Researcher: What is the target, and where does the binder sit?

Modeller: The target is arsenate reductase, an enzyme that converts arsenate to arsenite. The site spans loops and neighbouring helices rich in lysine and arginine, and the binder is a 69-residue minibinder. All structures and binding changes here are computed predictions, not experimental observations.

Researcher: The target sequence is: MEIWINPACSKCRSAVSLLDAEGADYTVRRYLEDVPSPEEIRAVLDRLGLEPWDITRTQEAVAKELGLKEWPRDAGSRERWITALSEHPKLIQRPIITAEDGTAVVARSEEAVRDALGRGA

The starting binder, our current lead, is: GPDVDFDDFEDEDDAVDAMVQYFYEEGQRRGLNYSPEEIDREIRRYMRRVRRFTGNEIFEYMYDRFFNQ

Co-folded model of the target and the binder:
Amino acid sequence: MEIWINPACSKCRSAVSLLDAEGADYTVRRYLEDVPSPEEIRAVLDRLGLEPWDITRTQEAVAKELGLKEWPRDAGSRERWITALSEHPKLIQRPIITAEDGTAVVARSEEAVRDALGRGA
Amino acid sequence: GPDVDFDDFEDEDDAVDAMVQYFYEEGQRRGLNYSPEEIDREIRRYMRRVRRFTGNEIFEYMYDRFFNQ
């Protein structure tokens, strides 16, 4: 189990606290310091079953500077979005948990964290 | 100041998280050793004391408290 976190995010801190309380074995990825490559982002999107615009924080200053709300959300634009997430990792929604079965979730609630814990049990 | 409108968030937690991100990064630049947890706690402590919350007003108060004290 791996969790992508930003320590400044309250939902990341809540997710880690719950994992610790449940005695889970997990690794931490501080994705603002250890920035994911486009390949890693593609892999996590496949595990999430989501598209890059589904995990993009459009309220970030850089999202407004890039005009992301006006970008097409289609197959032809997918790599452009993935590149933007890798170049500007503050855009990445968090936390993301990759579960033991190799699927992933955007774990922004206690229910989502417990769901991830239940996978691969 | 930051290029963020703290009244433009849909969720109070997202607004506070954006403040925590700013104060943590700015504190690090100033050589101050504030943790994200400490910053979050102080912001929410102030929010509990006020009758009305506007994100930008909270930000301005907390800026003075963290950096001009």

Binder Asp3, in a loop, just grazes target Ala61. How would you characterise the effect of Asp3Asn?

Modeller: Neutral: predicted binding is about the same, and the mutation is not kept. Asn3 brushes target Ala61 and Glu65, probably too lightly to matter.

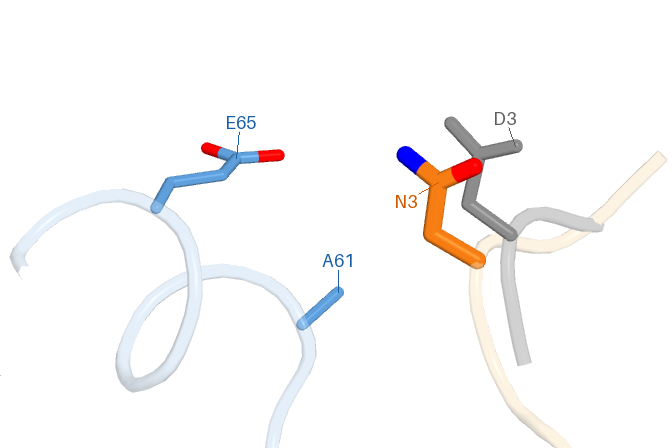
Asp3Asn near target Ala61 and Glu65, with the old side chain gray, the new one orange and target residues blue. Dashes in these pictures mark polar contacts in a single prediction; only those that persist from model to model count as bonds in the text.

Researcher: Binder Asp17, in helix 1, rests against target Cys9 and Ser10, hydrogen bonding to the serine's backbone and side chain. Does Asp17Thr weaken or strengthen the grip?

Modeller: It weakens the predicted grip greatly. No reliable bound arrangement emerges, but threonine presumably lacks the reach and charge to reproduce those hydrogen bonds.

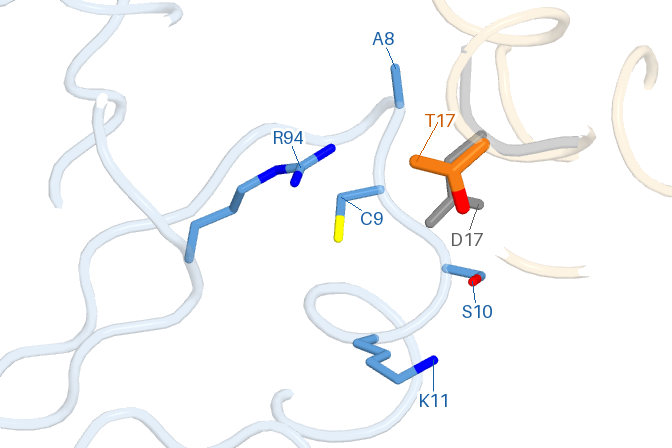
Asp17Thr laid onto the earlier design's pose, near target Cys9, Ser10 and Lys11.

Researcher: Binder Gln21, in helix 1, hydrogen bonds to target Asn6 and touches Ala8, while binder Asp3 skims target Ala61. With Asp3Glu/Gln21His, would binding get stronger?

Modeller: No, it is predicted to weaken, and the binder's placement is uncertain. Histidine may fit poorly beside Asn6, though the two mutations' effects cannot be separated.

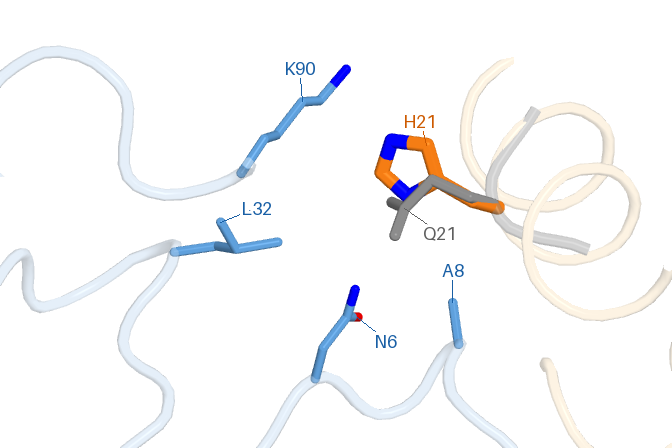
Gln21His with target Asn6, Ala8, Leu32 and Lys90.

Researcher: Binder Pro36, in helix 2, lies against target Pro7 and Ala8. Is Pro36Glu any cause for concern?

Modeller: Yes, binding is predicted to worsen sharply. There is no dependable structure to inspect, but a charged carboxylate probably suits this nonpolar patch badly.

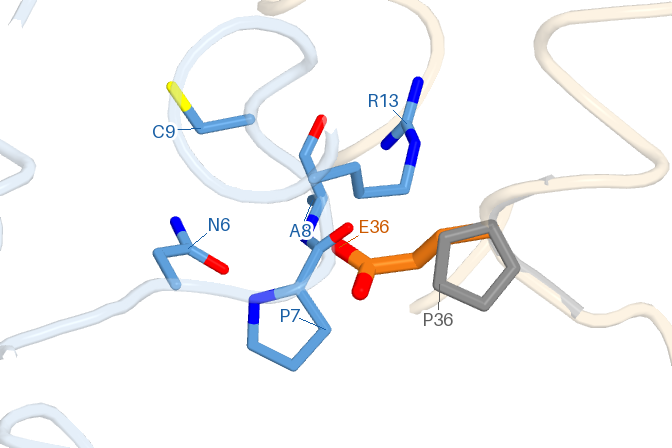
Pro36Glu laid onto the earlier design's pose, near target Pro7, Ala8 and Arg13.

Researcher: Binder Asp8, in a loop, forms a salt bridge with target Lys64. Assume Asp8Tyr/Pro36Val, which also replaces the proline lying on target Pro7 and Ala8. Is binding predicted to drop?

Modeller: Yes, it is predicted to drop, with the new contacts unresolved. Removing the salt bridge, reshaping the nonpolar contact, or both could be responsible.

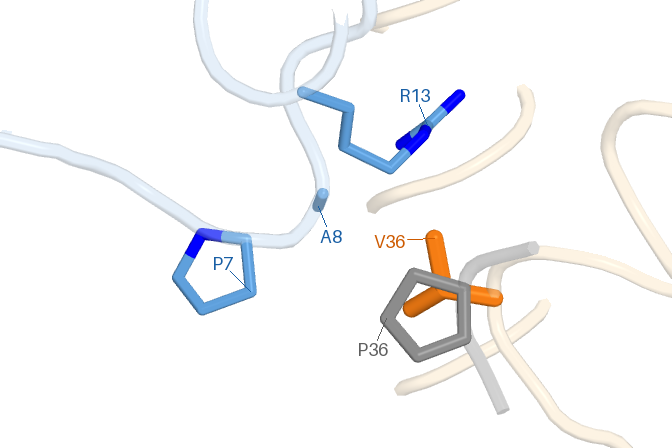
Pro36Val with target Pro7, Ala8 and Arg13.

Researcher: Binder Asp14, in helix 1, makes a salt bridge to target Arg108. Does Asp14Gln leave binding intact?

Modeller: No, it severely impairs predicted binding, and the binder finds no convincing position. Glutamine can hydrogen bond but is neutral, which suggests that the charge matters here.

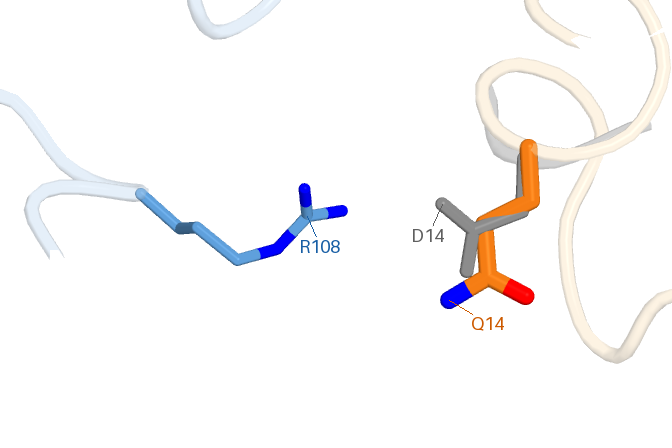
Asp14Gln with target Arg108.

Researcher: What is the effect of Asp8His, replacing the binder's loop partner for target Lys64?

Modeller: Modelled binding is essentially unaltered, so the starting design remains the current lead. His8 makes no lasting target contact, which implies that the Lys64 salt bridge is dispensable. Ion pairs exposed to water often contribute little.

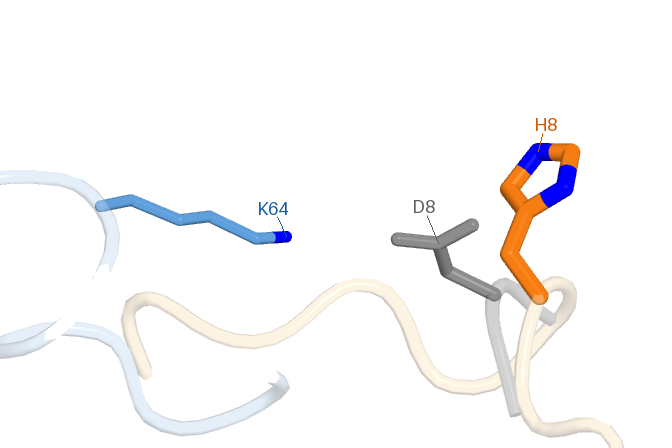
Asp8His with target Lys64.

Researcher: Does Gln21Ile tighten or loosen the grip, given that the binder's glutamine hydrogen bonds to target Asn6 and touches Ala8?

Modeller: It is predicted to loosen it considerably, leaving no trustworthy complex. Isoleucine's side chain cannot hydrogen bond to Asn6, and its branched shape may also fit poorly.

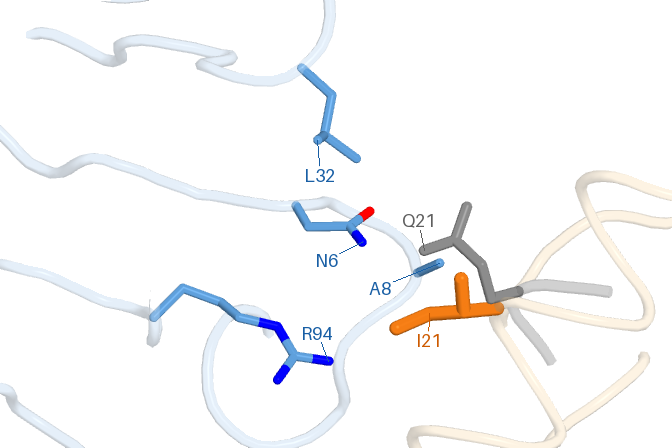
Gln21Ile with target Asn6, Ala8, Leu32 and Arg94.

Researcher: Binder Asp40, in helix 2, leans on target Arg13 and forms a salt bridge with it. Would a binder carrying Asp40Asn hold more strongly?

Modeller: No, it is expected to hold far more weakly, and its position is unclear. Asparagine is nearly the same size as aspartate, so the missing charge is the likely cause.

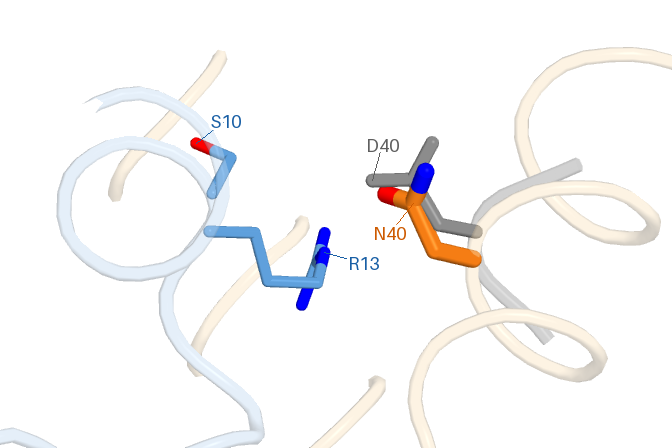
Asp40Asn with target Ser10 and Arg13.

Researcher: Asp14Leu replaces the binder aspartate paired with target Arg108. Should I worry about binding?

Modeller: Yes, it is predicted to be much worse, with no well-defined complex. Neither polar glutamine nor nonpolar leucine substitutes for this aspartate, which strengthens the case for a negative charge.

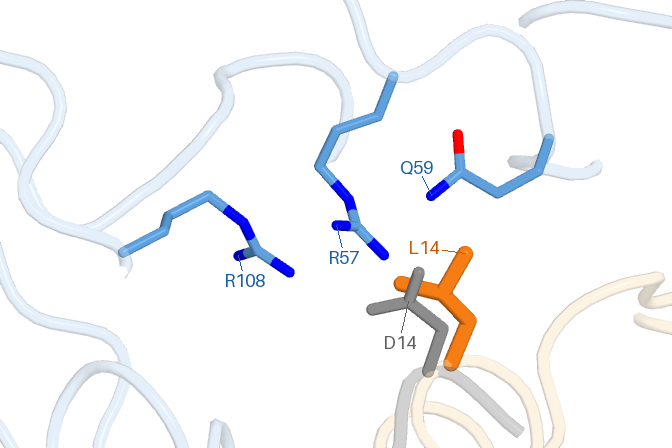
Asp14Leu with target Arg57, Gln59 and Arg108.

Researcher: Binder Asp11, in a loop, has a salt bridge to target Lys11. Suppose Asp11Met is introduced. Does predicted binding fall?

Modeller: Yes, a fall is predicted. Methionine's contacts cannot be assigned reliably, but it presumably gives up a useful attraction to this positive surface.

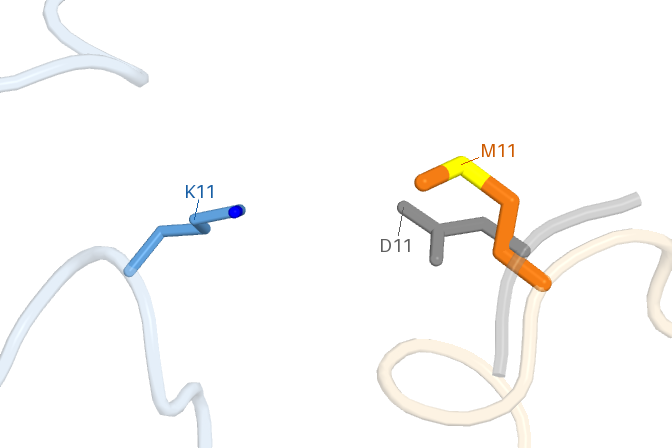
Asp11Met with target Lys11.

Researcher: Binder Ala18, in helix 1, has no consistent contact with the target. Does Ala18Thr preserve binding?

Modeller: Yes, and it greatly improves predicted binding, so this variant becomes the current lead. Thr18 hydrogen bonds to target Arg57, which alanine's methyl group cannot do.

Other contacts shift too. Binder Val4 settles against target Ala61, binder Asp8 switches from target Lys64 to Lys69, and target Arg108 pairs with binder Asp11 instead of Asp14. Binder Pro36 loses touch with target Pro7. The gain may reflect both the new hydrogen bond and this rearrangement.

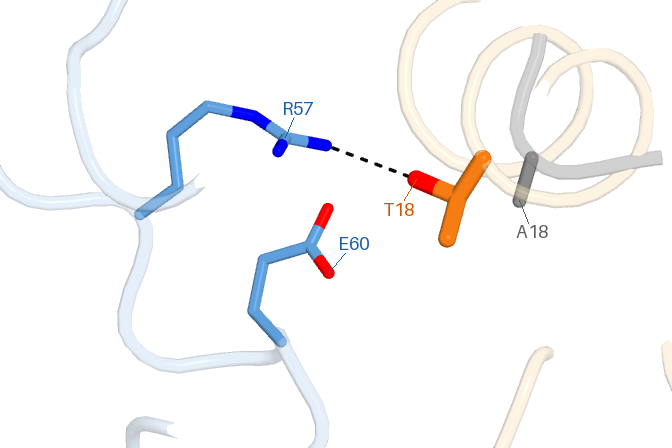
Ala18Thr with target Arg57 and Glu60.

Researcher: In the current lead, binder Pro36 still touches target Ala8. How would you describe the effect of Pro36Tyr?

Modeller: Favourable: predicted binding improves, and Tyr36 joins Thr18 in the current lead. Tyrosine covers both target Pro7 and Ala8, although binder Glu37 no longer rests on target Arg13. The broad ring probably offers this patch a nonpolar face that glutamate lacks, with more reach than proline or valine.

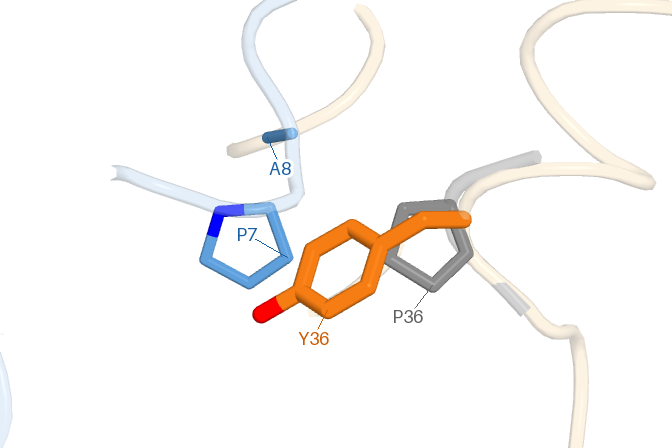
Pro36Tyr with target Pro7 and Ala8.

Researcher: Binder Asp3 now lies against target Lys64 in a salt bridge, and binder Gln21 still meets target Asn6 and Ala8. Does Asp3Asn/Gln21Glu weaken or strengthen the grip?

Modeller: It strengthens the predicted grip, and both mutations enter the current lead. Asn3 only brushes target Ala61, Lys64 and Glu65. Glu21 keeps the Asn6 hydrogen bond and Ala8 contact and adds packing against target Lys90, despite the like charge of target Glu60 nearby.

Unlike histidine or isoleucine, glutamate preserves glutamine's shape, which may help. Asp3Asn alone is neutral in the starting design, but its surroundings differ here, so Gln21Glu cannot take sole credit.

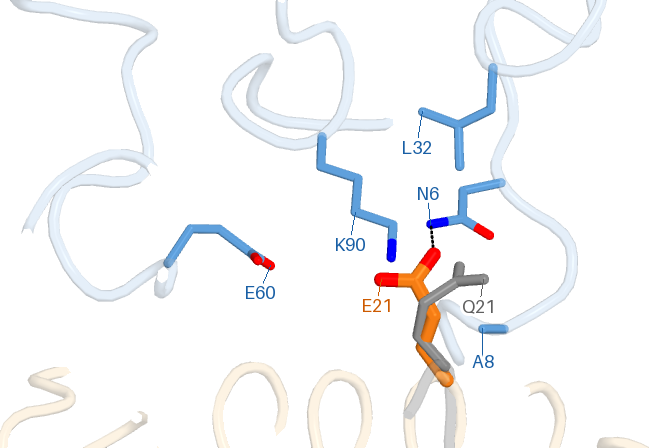
Gln21Glu with target Asn6, Ala8, Glu60 and Lys90.

Researcher: Binder Thr18 hydrogen bonds to target Arg57. With Thr18Glu, would binding get stronger?

Modeller: No, it is predicted to weaken greatly. Glu18 forms a salt bridge with target Lys90 but sits near target Glu60. Binder Asp8 regains target Lys64, and binder Asp14 engages target Gln59 and Arg108. Meanwhile, binder Val4 and Asp13 lose their packing against target Ala61 and Lys11 respectively, and binder Glu21 loses its hydrogen bond to target Asn6.

Repulsion and lost contacts, including the threonine's bond to Arg57, apparently outweigh the new salt bridges.

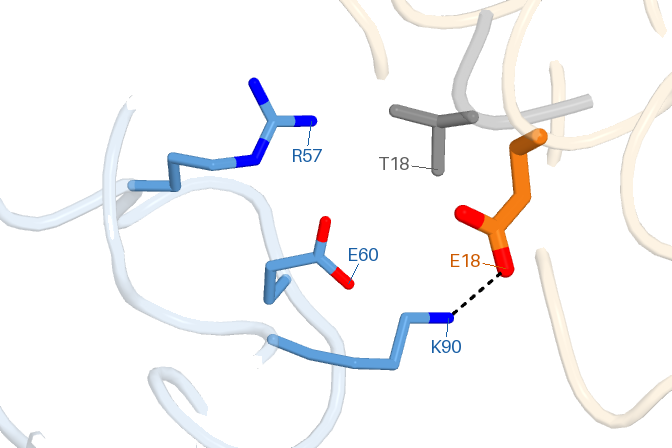
Thr18Glu with target Arg57, Glu60 and Lys90.

Researcher: Binder Asp40 retains its salt bridge to target Arg13. Need I be concerned about Asp40Gln?

Modeller: Yes, binding is predicted to worsen. Gln40 hydrogen bonds to Arg13, but that seems a poor exchange for the ion pair, in keeping with the asparagine variant.

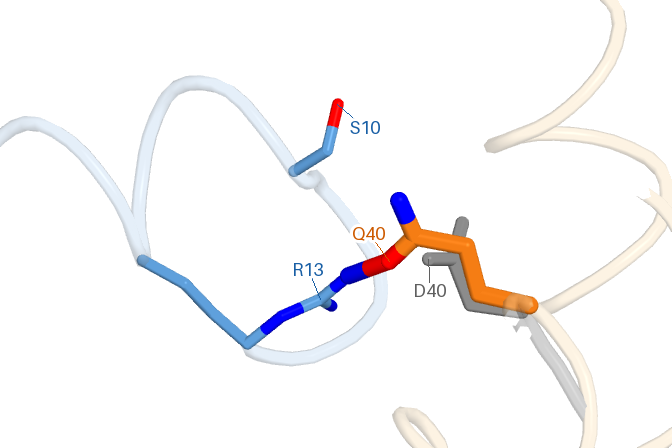
Asp40Gln with target Ser10 and Arg13.

Researcher: Binder Asp17 still nestles against target Cys9 and hydrogen bonds to Ser10. Assuming Asp17His, is binding predicted to drop?

Modeller: Yes, a steep drop is predicted, with no reliable placement. As threonine also fares badly, the target loop probably prefers a compact carboxylate that can accept hydrogen bonds from both backbone and side chain.

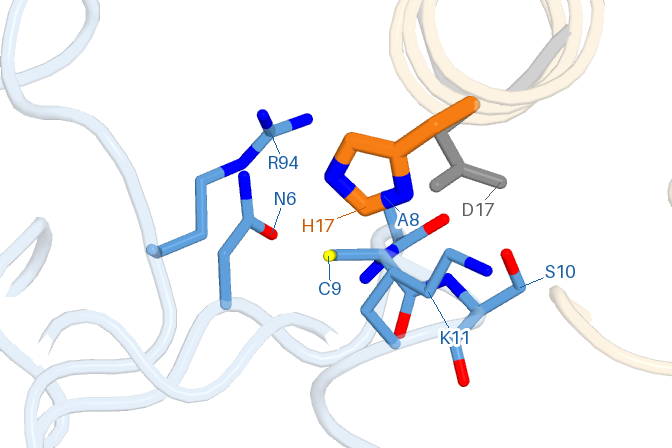
Asp17His laid onto the earlier design's pose, near target Cys9, Ser10 and Arg94.

Researcher: Among the binder's loop residues, Pro2 grazes target Ala61 and Asp11 now pairs with target Arg108. Does Pro2Ile/Asp11Ile leave binding intact?

Modeller: No, predicted binding suffers heavily, and the new contacts are uncertain. Losing the charge of Asp11 is a plausible cause, given Asp11Met, but Pro2Ile may contribute.

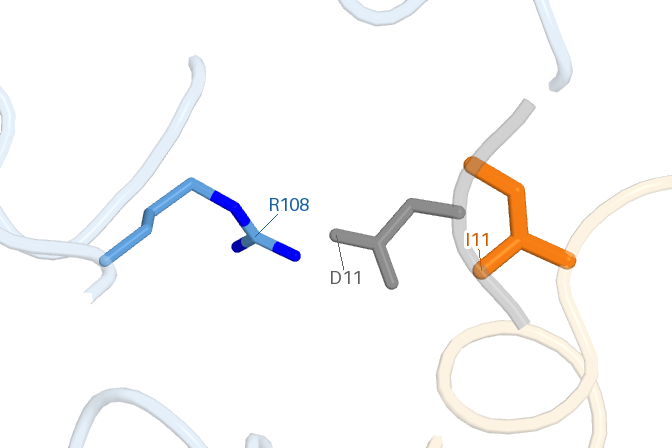
Asp11Ile with target Arg108.

Researcher: Which design is best overall?

Modeller: The one carrying Asp3Asn/Ala18Thr/Gln21Glu/Pro36Tyr. It is predicted to bind far better than the start, and its interface is modelled with confidence.

Its sequence is: GPNVDFDDFEDEDDAVDTMVEYFYEEGQRRGLNYSYEEIDREIRRYMRRVRRFTGNEIFEYMYDRFFNQ

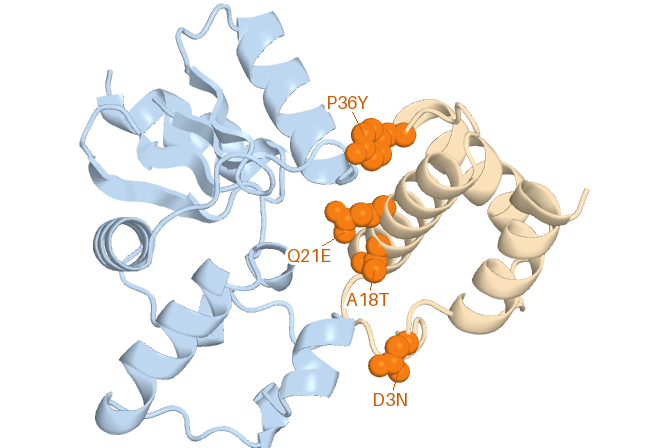
The whole final complex, with the target pale blue, the binder pale orange and side chains that differ from the start as orange spheres.

Researcher: What does this target want from a binder?

Modeller: The predictions favour well-placed aspartates. Binder Asp17 fits against target Cys9 and Ser10, Asp40 pairs with target Arg13, and Asp11 with target Arg108. Binder Asp14 bridges target Arg57 and Arg94 in the final design. Binder Asp13 and Glu25 also pair with target Lys11 and Lys90 respectively, though no variant tests them.

Among these charges, the predictions favour a small hydrogen-bonding threonine at binder position 18, facing target Arg57. Position 21 suits glutamate or glutamine, reaching target Asn6, and position 36 suits a tyrosine ring over target Pro7 and Ala8. Binder positions 3 and 8 appear more tolerant.

They argue against neutralising the key aspartates, even with similar amides, and against isoleucine at position 21. They also discourage adding acid indiscriminately: although the site is rich in positive charge, glutamate is predicted to be very costly at position 36, by the nonpolar patch, and at position 18, beside target Glu60.